Scientist: This site on archaeal translation initiation factor 5A sets charged side chains right beside valines and prolines, so a binder has to meet both polar and greasy surface in a small space. Here are the sequences, each numbered sequentially along its chain, including the nanobody.

Target: MSKPSDLGSLKIGSYILLPHSDQPSGEPCRIVEYDTSKPGKHGAAKARIVAEGIFDGQKRPHVGPVSMQIHVPMINKKVGQIISMTGDTVQLMDSETFETIDVTLIDDEVQGKLENGQNVEYWVVMDKTKIMRIKT

Starting nanobody: QVQLQESGGGLVQAGGSLRLSCAASGSVSSNSDNTWYRQAPGKQREWVATMFNGGRTYYASSVEGRFTLSRDNAKNTVYLQMNSLKPEDTAVYYCNLFQGAYDYWGQGTQVTVSS

Structure prediction before any mutation:
Amino acid sequence: MSKPSDLGSLKIGSYILLPHSDQPSGEPCRIVEYDTSKPGKHGAAKARIVAEGIFDGQKRPHVGPVSMQIHVPMINKKVGQIISMTGDTVQLMDSETFETIDVTLIDDEVQGKLENGQNVEYWVVMDKTKIMRIKT
Amino acid sequence: QVQLQESGGGLVQAGGSLRLSCAASGSVSSNSDNTWYRQAPGKQREWVATMFNGGRTYYASSVEGRFTLSRDNAKNTVYLQMNSLKPEDTAVYYCNLFQGAYDYWGQGTQVTVSS
């Protein structure tokens, strides 16, 4: 799920879907650099951004006119309890729905710190899921 | 009006090197940003590398350390040096130039890396 927006209305910290070969809807990213310039007296302003992938951590530059339509991904922030950890997979039970899900992507800040029984915040963005932080 | 012409593609064995060129002609501005994309058969177009007008460069993780951008301002030409080529680098490579509020595309140059 995403919303259309203008590139010029975004700022550092905004989310954006950027083109990706393995993802038809684009890769969800967070803007970490934002610069604008006007290329002449009568030219439309240009935005240069650098955005970092939420799931892969890769920096992606993007440039376009400030009026360019882009898409802002919906970030679904959820809470789940860790039920088990086997290999690279963490099994969660969602705290609202009580459904179980398997998550393999874990934010670097919590890597190696997860334990059974903990509550964690996890994000669902488009078709991808990632454990972001431990909830206390 | 800007016209882009890619060149330097071809057939090369794995481990080899190629240098792609993107020559710009017409009303080329000093405030332009250059990007290389590639597209393999049956896949969506993939970002490869970008050079902003100030010279800062960014690379996709799949090519970082192997590909290098450079620019010859006197010739209005951007180069993509591709070393240690792999079969998965096989694609049509497209040059993009963004200046003003518009971007411009070349027609592409084929790169084929045999195993």
């Amino acid at each position: 799920m995403s919303k259309p927006s203008d590139l010029g209305s975004l700022k550092i910290g905004s989310y954006i879907l950027l083109p990706h070969s393995d993802q038809p809807s684009g890769e969800p990213c967070r803007i970490v650099e934002y610069d604008t310039s006007k290329p002449g007296k009568h030219g439309a302003a240009k935005a240069r951004i650098v955005a970092e992938g939420i799931f892969d951590g890769q920096k992606r530059p993007h440039v376009g006119p400030v009026s360019m339509q882009i898409h802002v991904p919906m970030i679904n922030k959820k809470v789940g309890q860790i039920i088990s950890m086997t290999g690279d997979t963490v099994q969660l039970m969602d705290s609202e729905t009580f459904e179980t899900i398997d998550v393999t992507l874990i934010d670097d800040e919590v890597q190696g710190k997860l334990e059974n029984g903990q509550n964690v915040e996890y994000w669902v963005v488009m078709d991808k899921t990632k454990i972001m932080r431990i909830k206390t | 009006q800007v016209q882009l012409q890619e060149s330097g593609g071809g057939l090369v064995q794995a481990g080899g090197s190629l240098r792609l060129s993107c020559a710009a002609s017409g009303s080329v501005s000093s405030n332009s940003d250059n990007t290389w994309y590639r597209q393999a058969p049956g896949k969506q177009r993939e970002w490869v590398a970008t050079m902003f007008n100030g010279g800062r460069t960014y690379y996709a993780s799949s090519v970082e350390g192997r590909f290098t951008l450079s620019r010859d301002n006197a010739k209005n030409t951007v180069y993509l040096q591709m070393n240690s080529l792999k079969p998965e680098d096989t694609a049509v490579y497209y040059c993009n130039l963004f200046q003003g509020a518009y971007d411009y595309w070349g027609q592409g140059t084929q790169v084929t890396v045999s195993s």

Colleague: The structures and binding effects we discuss may be plausible, but all are computed rather than measured. At the start, the binder's Asp33 forms salt bridges with the target's Lys46 and Arg48. The binder's Phe52 and Tyr58 lie against target Val50 and Pro61, and its Phe98 covers target Lys46, Val63, Gly64 and Pro65.

Scientist: Suppose we put leucine in place of Ala101, in the binder's CDR3. What happens to binding?

Colleague: It likely improves. Alanine only grazes the target's Ala44 and Pro65, whereas leucine rests against both and reaches Pro39 and Lys46. The added burial seems to outweigh a lost backbone hydrogen bond between binder Asn31 and target Lys46. This mutant becomes the running best.

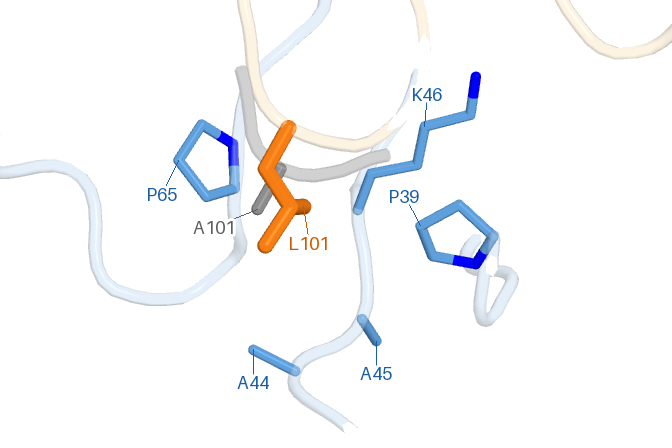
Leucine (orange) in place of Ala101 (gray), with target Pro39, Ala44, Ala45, Lys46 and Pro65 in blue. These views use one predicted model apiece and draw its polar contacts as dashes; a bond that most other predictions lack is treated as absent in the text.

Scientist: Isoleucine in place of that Leu101: good idea or bad?

Colleague: Neither, as predicted binding holds steady. Isoleucine branches closer to the backbone, keeping the target's Ala44 and Pro65 but missing Pro39 and Lys46. Those two contacts appear dispensable here. Leucine stays.

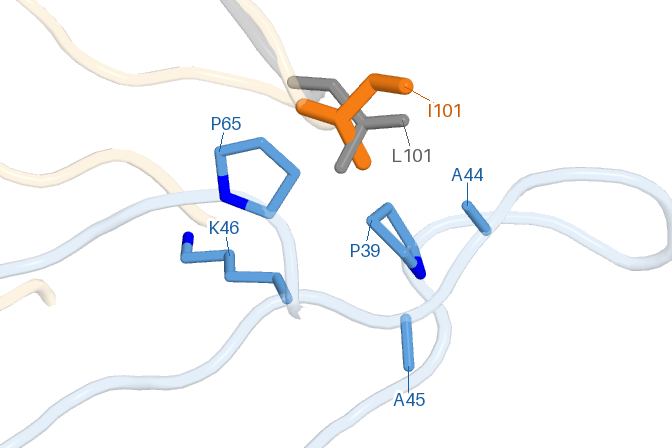
Isoleucine in place of Leu101, beside target Pro39, Ala44, Lys46 and Pro65.

Scientist: Is tryptophan in place of Tyr58, in the binder's CDR2, tolerated?

Colleague: No, predicted affinity falls sharply. Tyrosine lies against the target's Val50 and Pro61, but the mutant has no reliable modelled placement. The double ring may be too bulky, though there are no contacts to confirm that. Tyrosine stays.

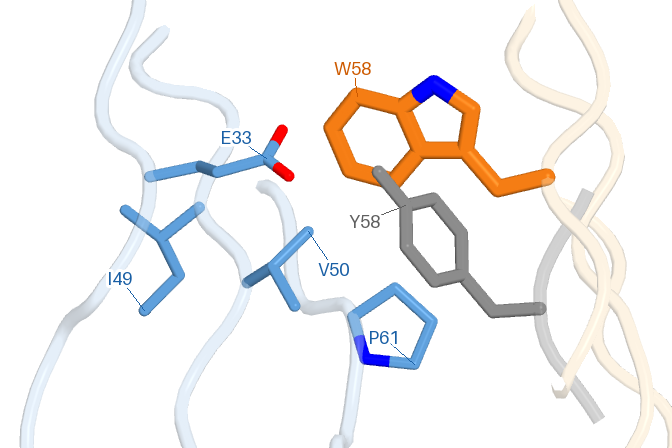
Tryptophan in place of Tyr58, near target Glu33, Val50 and Pro61.

Scientist: With tryptophan in place of Gly100, in CDR3, would the binder hold on more firmly?

Colleague: No, about as firmly in the prediction. Glycine brushes the target's Pro39 and Lys46, while tryptophan settles against Pro39 and Gly40. There is room for a large ring by this loop, but no evident reward, so glycine remains.

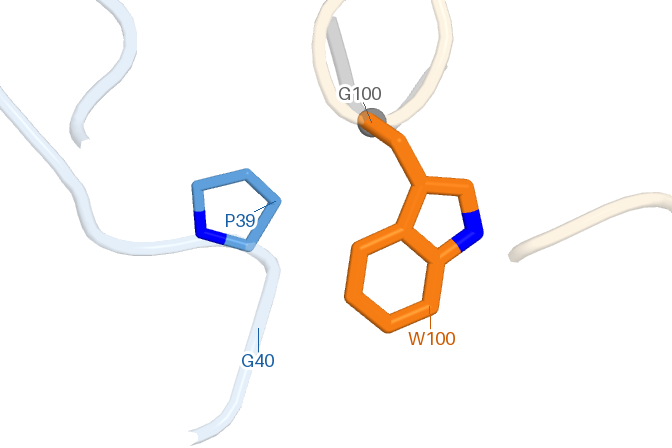
Tryptophan in place of Gly100, beside target Pro39 and Gly40.

Scientist: Would tyrosine in place of Phe98, also in CDR3, make the binder better?

Colleague: Probably not; it looks worse. The ring keeps the target's Lys46, Val63 and Gly64 but loses Pro65. The added hydroxyl may shift it on this largely nonpolar surface. Phenylalanine stays.

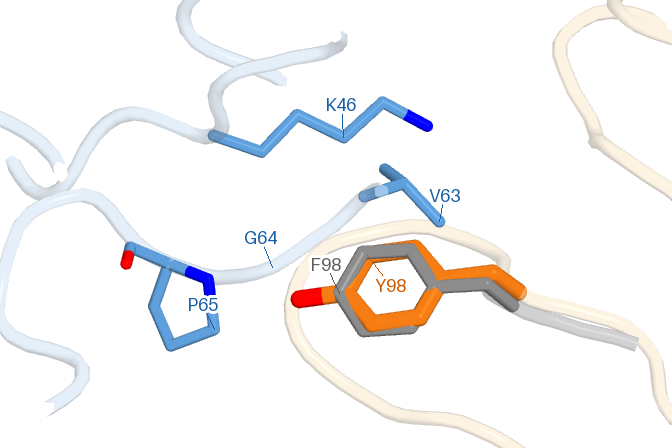
Tyrosine in place of Phe98, with target Lys46, Val63, Gly64 and Pro65.

Scientist: Suppose we put aspartate in place of Phe98. What happens?

Colleague: Binding probably weakens a great deal. Phenylalanine spans the target's Lys46 and the stretch from Val63 to Pro65, and the aspartate mutant cannot be placed with confidence. A short, charged group presumably cannot replace that cover, so the change is dropped.

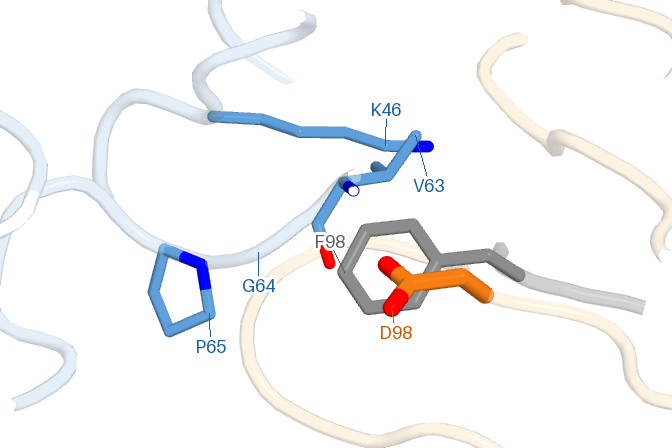
Aspartate in place of Phe98, with target Lys46, Val63, Gly64 and Pro65.

Scientist: Glutamine in place of Asn31, in the binder's CDR1: good idea or bad?

Colleague: Neither; expected binding is about the same. Asparagine hydrogen-bonds to the target's Arg48, while the longer glutamine only skims Arg48 and Lys46. That bond seems to contribute little by itself. Asparagine is retained.

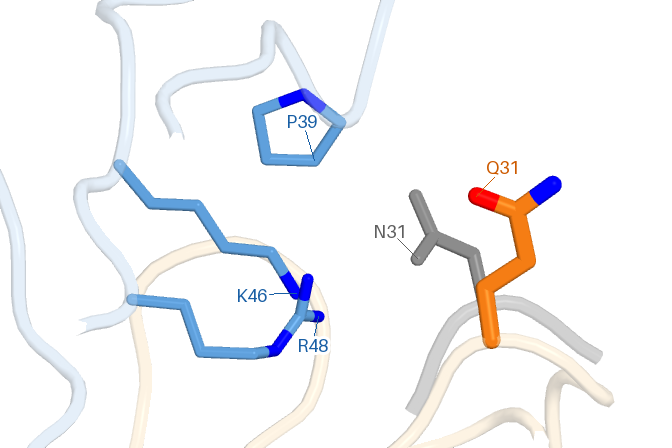
Glutamine in place of Asn31, near target Lys46 and Arg48.

Scientist: Is alanine in place of Phe98 tolerated?

Colleague: No, the predicted loss is large. The ring that lay over the target's Lys46 and Val63 through Pro65 is gone, and no trustworthy arrangement emerges. Alanine adds no charge, so losing the ring appears to be damaging enough. We keep phenylalanine.

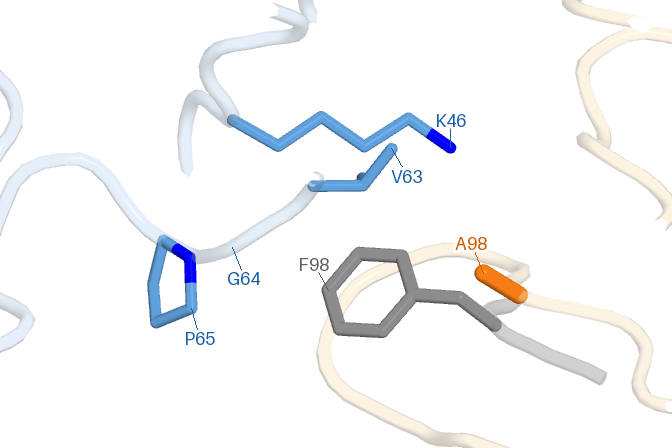
Alanine in place of Phe98, with target Lys46, Val63, Gly64 and Pro65.

Scientist: With asparagine in place of Leu101, would the grip be firmer?

Colleague: No, the modelled grip is much the same. Asparagine keeps leucine's contacts with the target's Lys46 and Pro65, loses Pro39, and hydrogen-bonds to the backbone of Ala44. Binder Phe98 also slips off target Pro65. The new bond may offset those losses, suggesting that position 101 needs reach more than greasiness. Leucine stays.

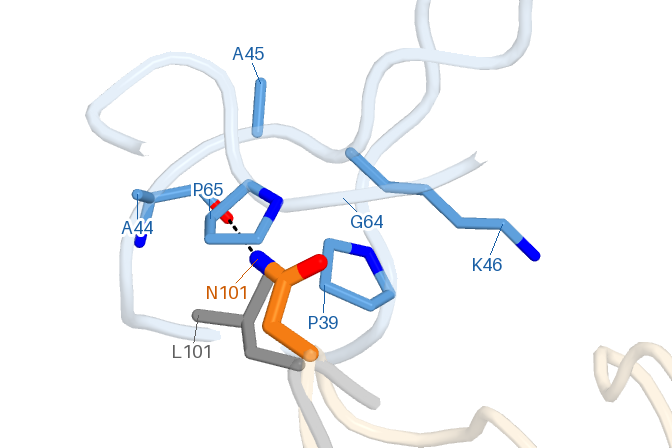
Asparagine in place of Leu101, beside target Pro39, Ala44, Lys46 and Pro65.

Scientist: Would proline in place of Gly100 make the binder better?

Colleague: Probably not; it looks worse. Glycine's light touch on the target's Pro39 and Lys46 becomes an equally light one on Ala44, Ala45 and Lys46. Binder Asn31 gains hydrogen bonds to target Ser37 and Lys46, but binder Leu101 leaves Pro39 and Lys46, and binder Ser61 loses its backbone bond to target Gln58. Since tryptophan fits here, proline's rigid backbone is a likelier cause than its size. Glycine stays.

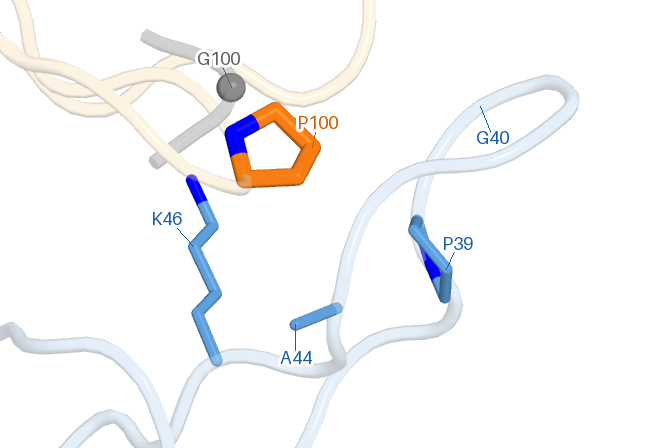
Proline in place of Gly100, near target Pro39, Ala44 and Lys46.

Scientist: Suppose we put glycine in place of Asn53, in CDR2. What happens?

Colleague: Binding likely improves. In the running best, asparagine only grazes the target's Arg48, and glycine does the same. Elsewhere, binder Asn31 gains backbone hydrogen bonds to target Lys46 and Arg48, while binder Ser61 loses its backbone bond to Gln58. Removing the side chain may let the neighbouring loop settle closer. This is the new running best.

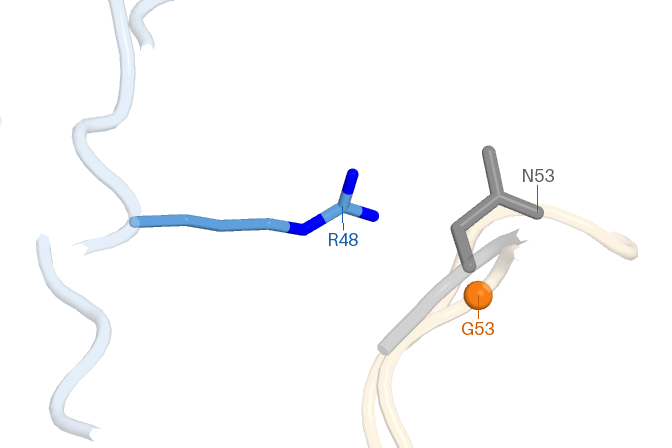
Glycine in place of Asn53, beside target Arg48.

Scientist: Phenylalanine in place of Tyr58: good idea or bad?

Colleague: Good idea, as predicted affinity rises. Both rings lie against the target's Val50 and Pro61. With the hydroxyl gone, binder Phe52 gains contact with target Val50 and Val63, and binder Ser61 recovers its backbone bond to Gln58. The smaller, nonpolar ring seemingly lets this face seat more snugly. It joins Leu101 and Gly53 in the running best.

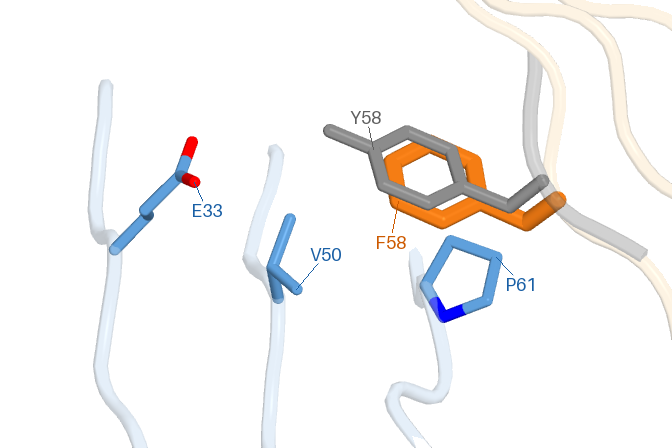
Phenylalanine in place of Tyr58, near target Glu33, Val50 and Pro61.

Scientist: Is glutamine in place of Gly100 tolerated?

Colleague: Yes, with predicted affinity about unchanged. It skims the target's Pro39 and Gly40, where glycine skims Pro39 and Lys46. Neither offers much contact, and glycine stays.

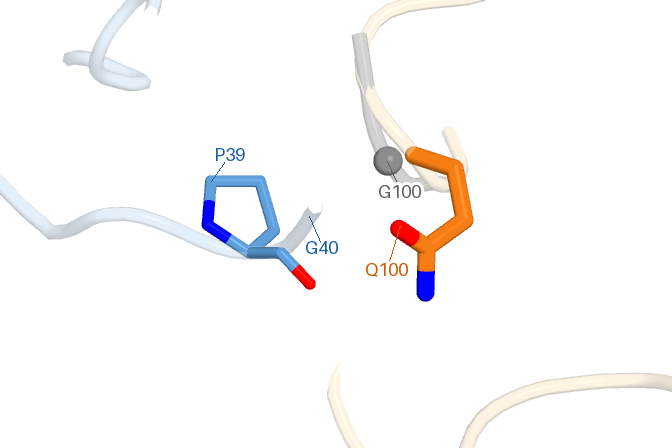
Glutamine in place of Gly100, beside target Pro39 and Gly40.

Scientist: With aspartate in place of Asn31, would the binder hold on more firmly?

Colleague: No, about as firmly in the model. The backbone bonds to the target's Lys46 and Arg48 persist, and salt bridges to both replace the side-chain hydrogen bond to Arg48. Binder Glu46 also meets target Ser21. Binder Asp33 already pairs with both positive charges, so a second acid may barely repay the cost of shedding its water. Asparagine stays.

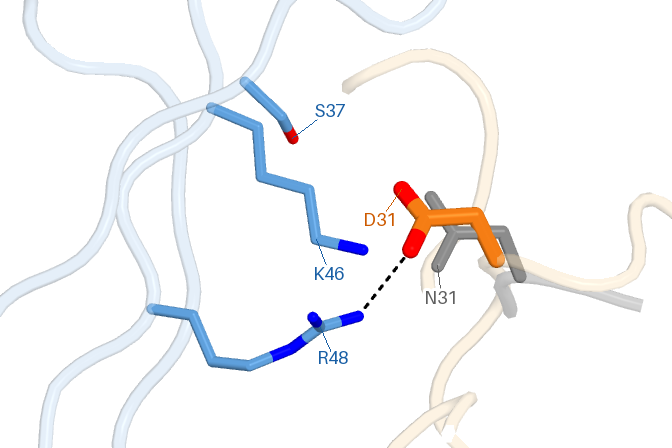
Aspartate in place of Asn31, near target Ser37, Lys46 and Arg48.

Scientist: Would aspartate in place of Phe98 make the binder better now that Gly53 and Phe58 are present?

Colleague: Probably not; it again looks far worse. Aspartate makes a salt bridge and a backbone hydrogen bond with the target's Lys46 and touches Val63, but gives up Gly64 and Pro65. Binder Asp33 and Phe52 lose target Val63, and binder Leu101 loses Pro39, although Asn31 and Glu46 gain contacts with target Ser37 and Ser21, respectively. An ion pair apparently cannot make up for the ring, so phenylalanine stays.

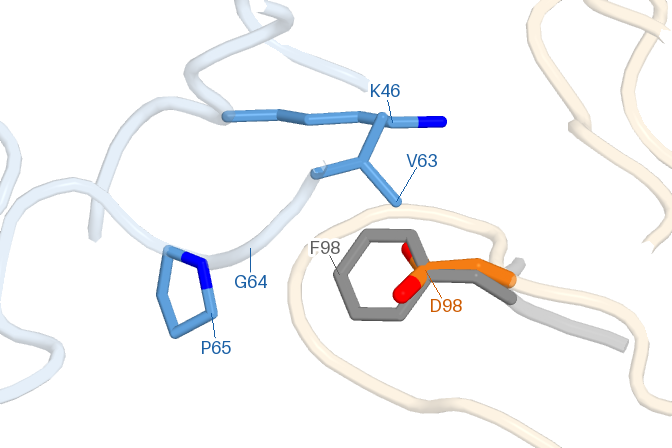
Aspartate in place of Phe98, with target Lys46, Val63, Gly64 and Pro65.

Scientist: Which design comes out best overall?

Colleague: The one with Gly53, Phe58 and Leu101. It is predicted to bind far better than the start, with a confidently modelled interface.

Its sequence: QVQLQESGGGLVQAGGSLRLSCAASGSVSSNSDNTWYRQAPGKQREWVATMFGGGRTFYASSVEGRFTLSRDNAKNTVYLQMNSLKPEDTAVYYCNLFQGLYDYWGQGTQVTVSS

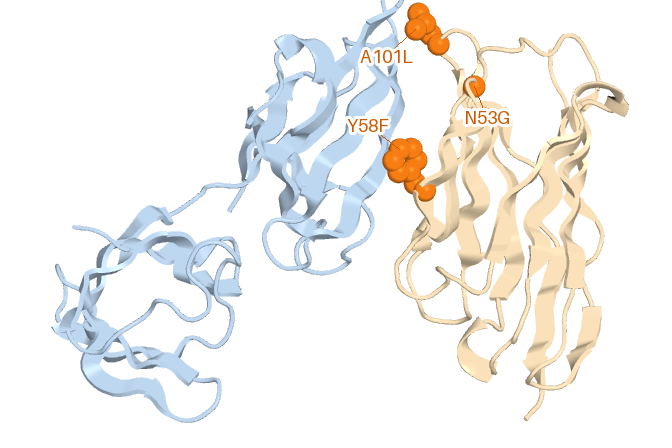
The final complex, with the target pale blue, the binder pale orange and the side chains that differ from the start as orange spheres.

Scientist: So what does this target want from a binder?

Colleague: The predictions favor phenylalanine at binder position 98, over target Lys46 and Val63 through Pro65, and at 58, against target Val50 and Pro61. Position 101 does better with a medium-sized side chain reaching target Ala44 and Pro65 than with alanine, and 53 does better with glycine than asparagine. The binder's Asp33 and Arg56 supply salt bridges, and its Trp47, Thr50 and Phe52 surround target Pro61, though no mutant tests these.

Extra bulk at 100 and extra charge at 31 bring no predicted gain. The changes to avoid are tryptophan at 58, proline at 100, and tyrosine or, above all, a small or acidic residue at 98.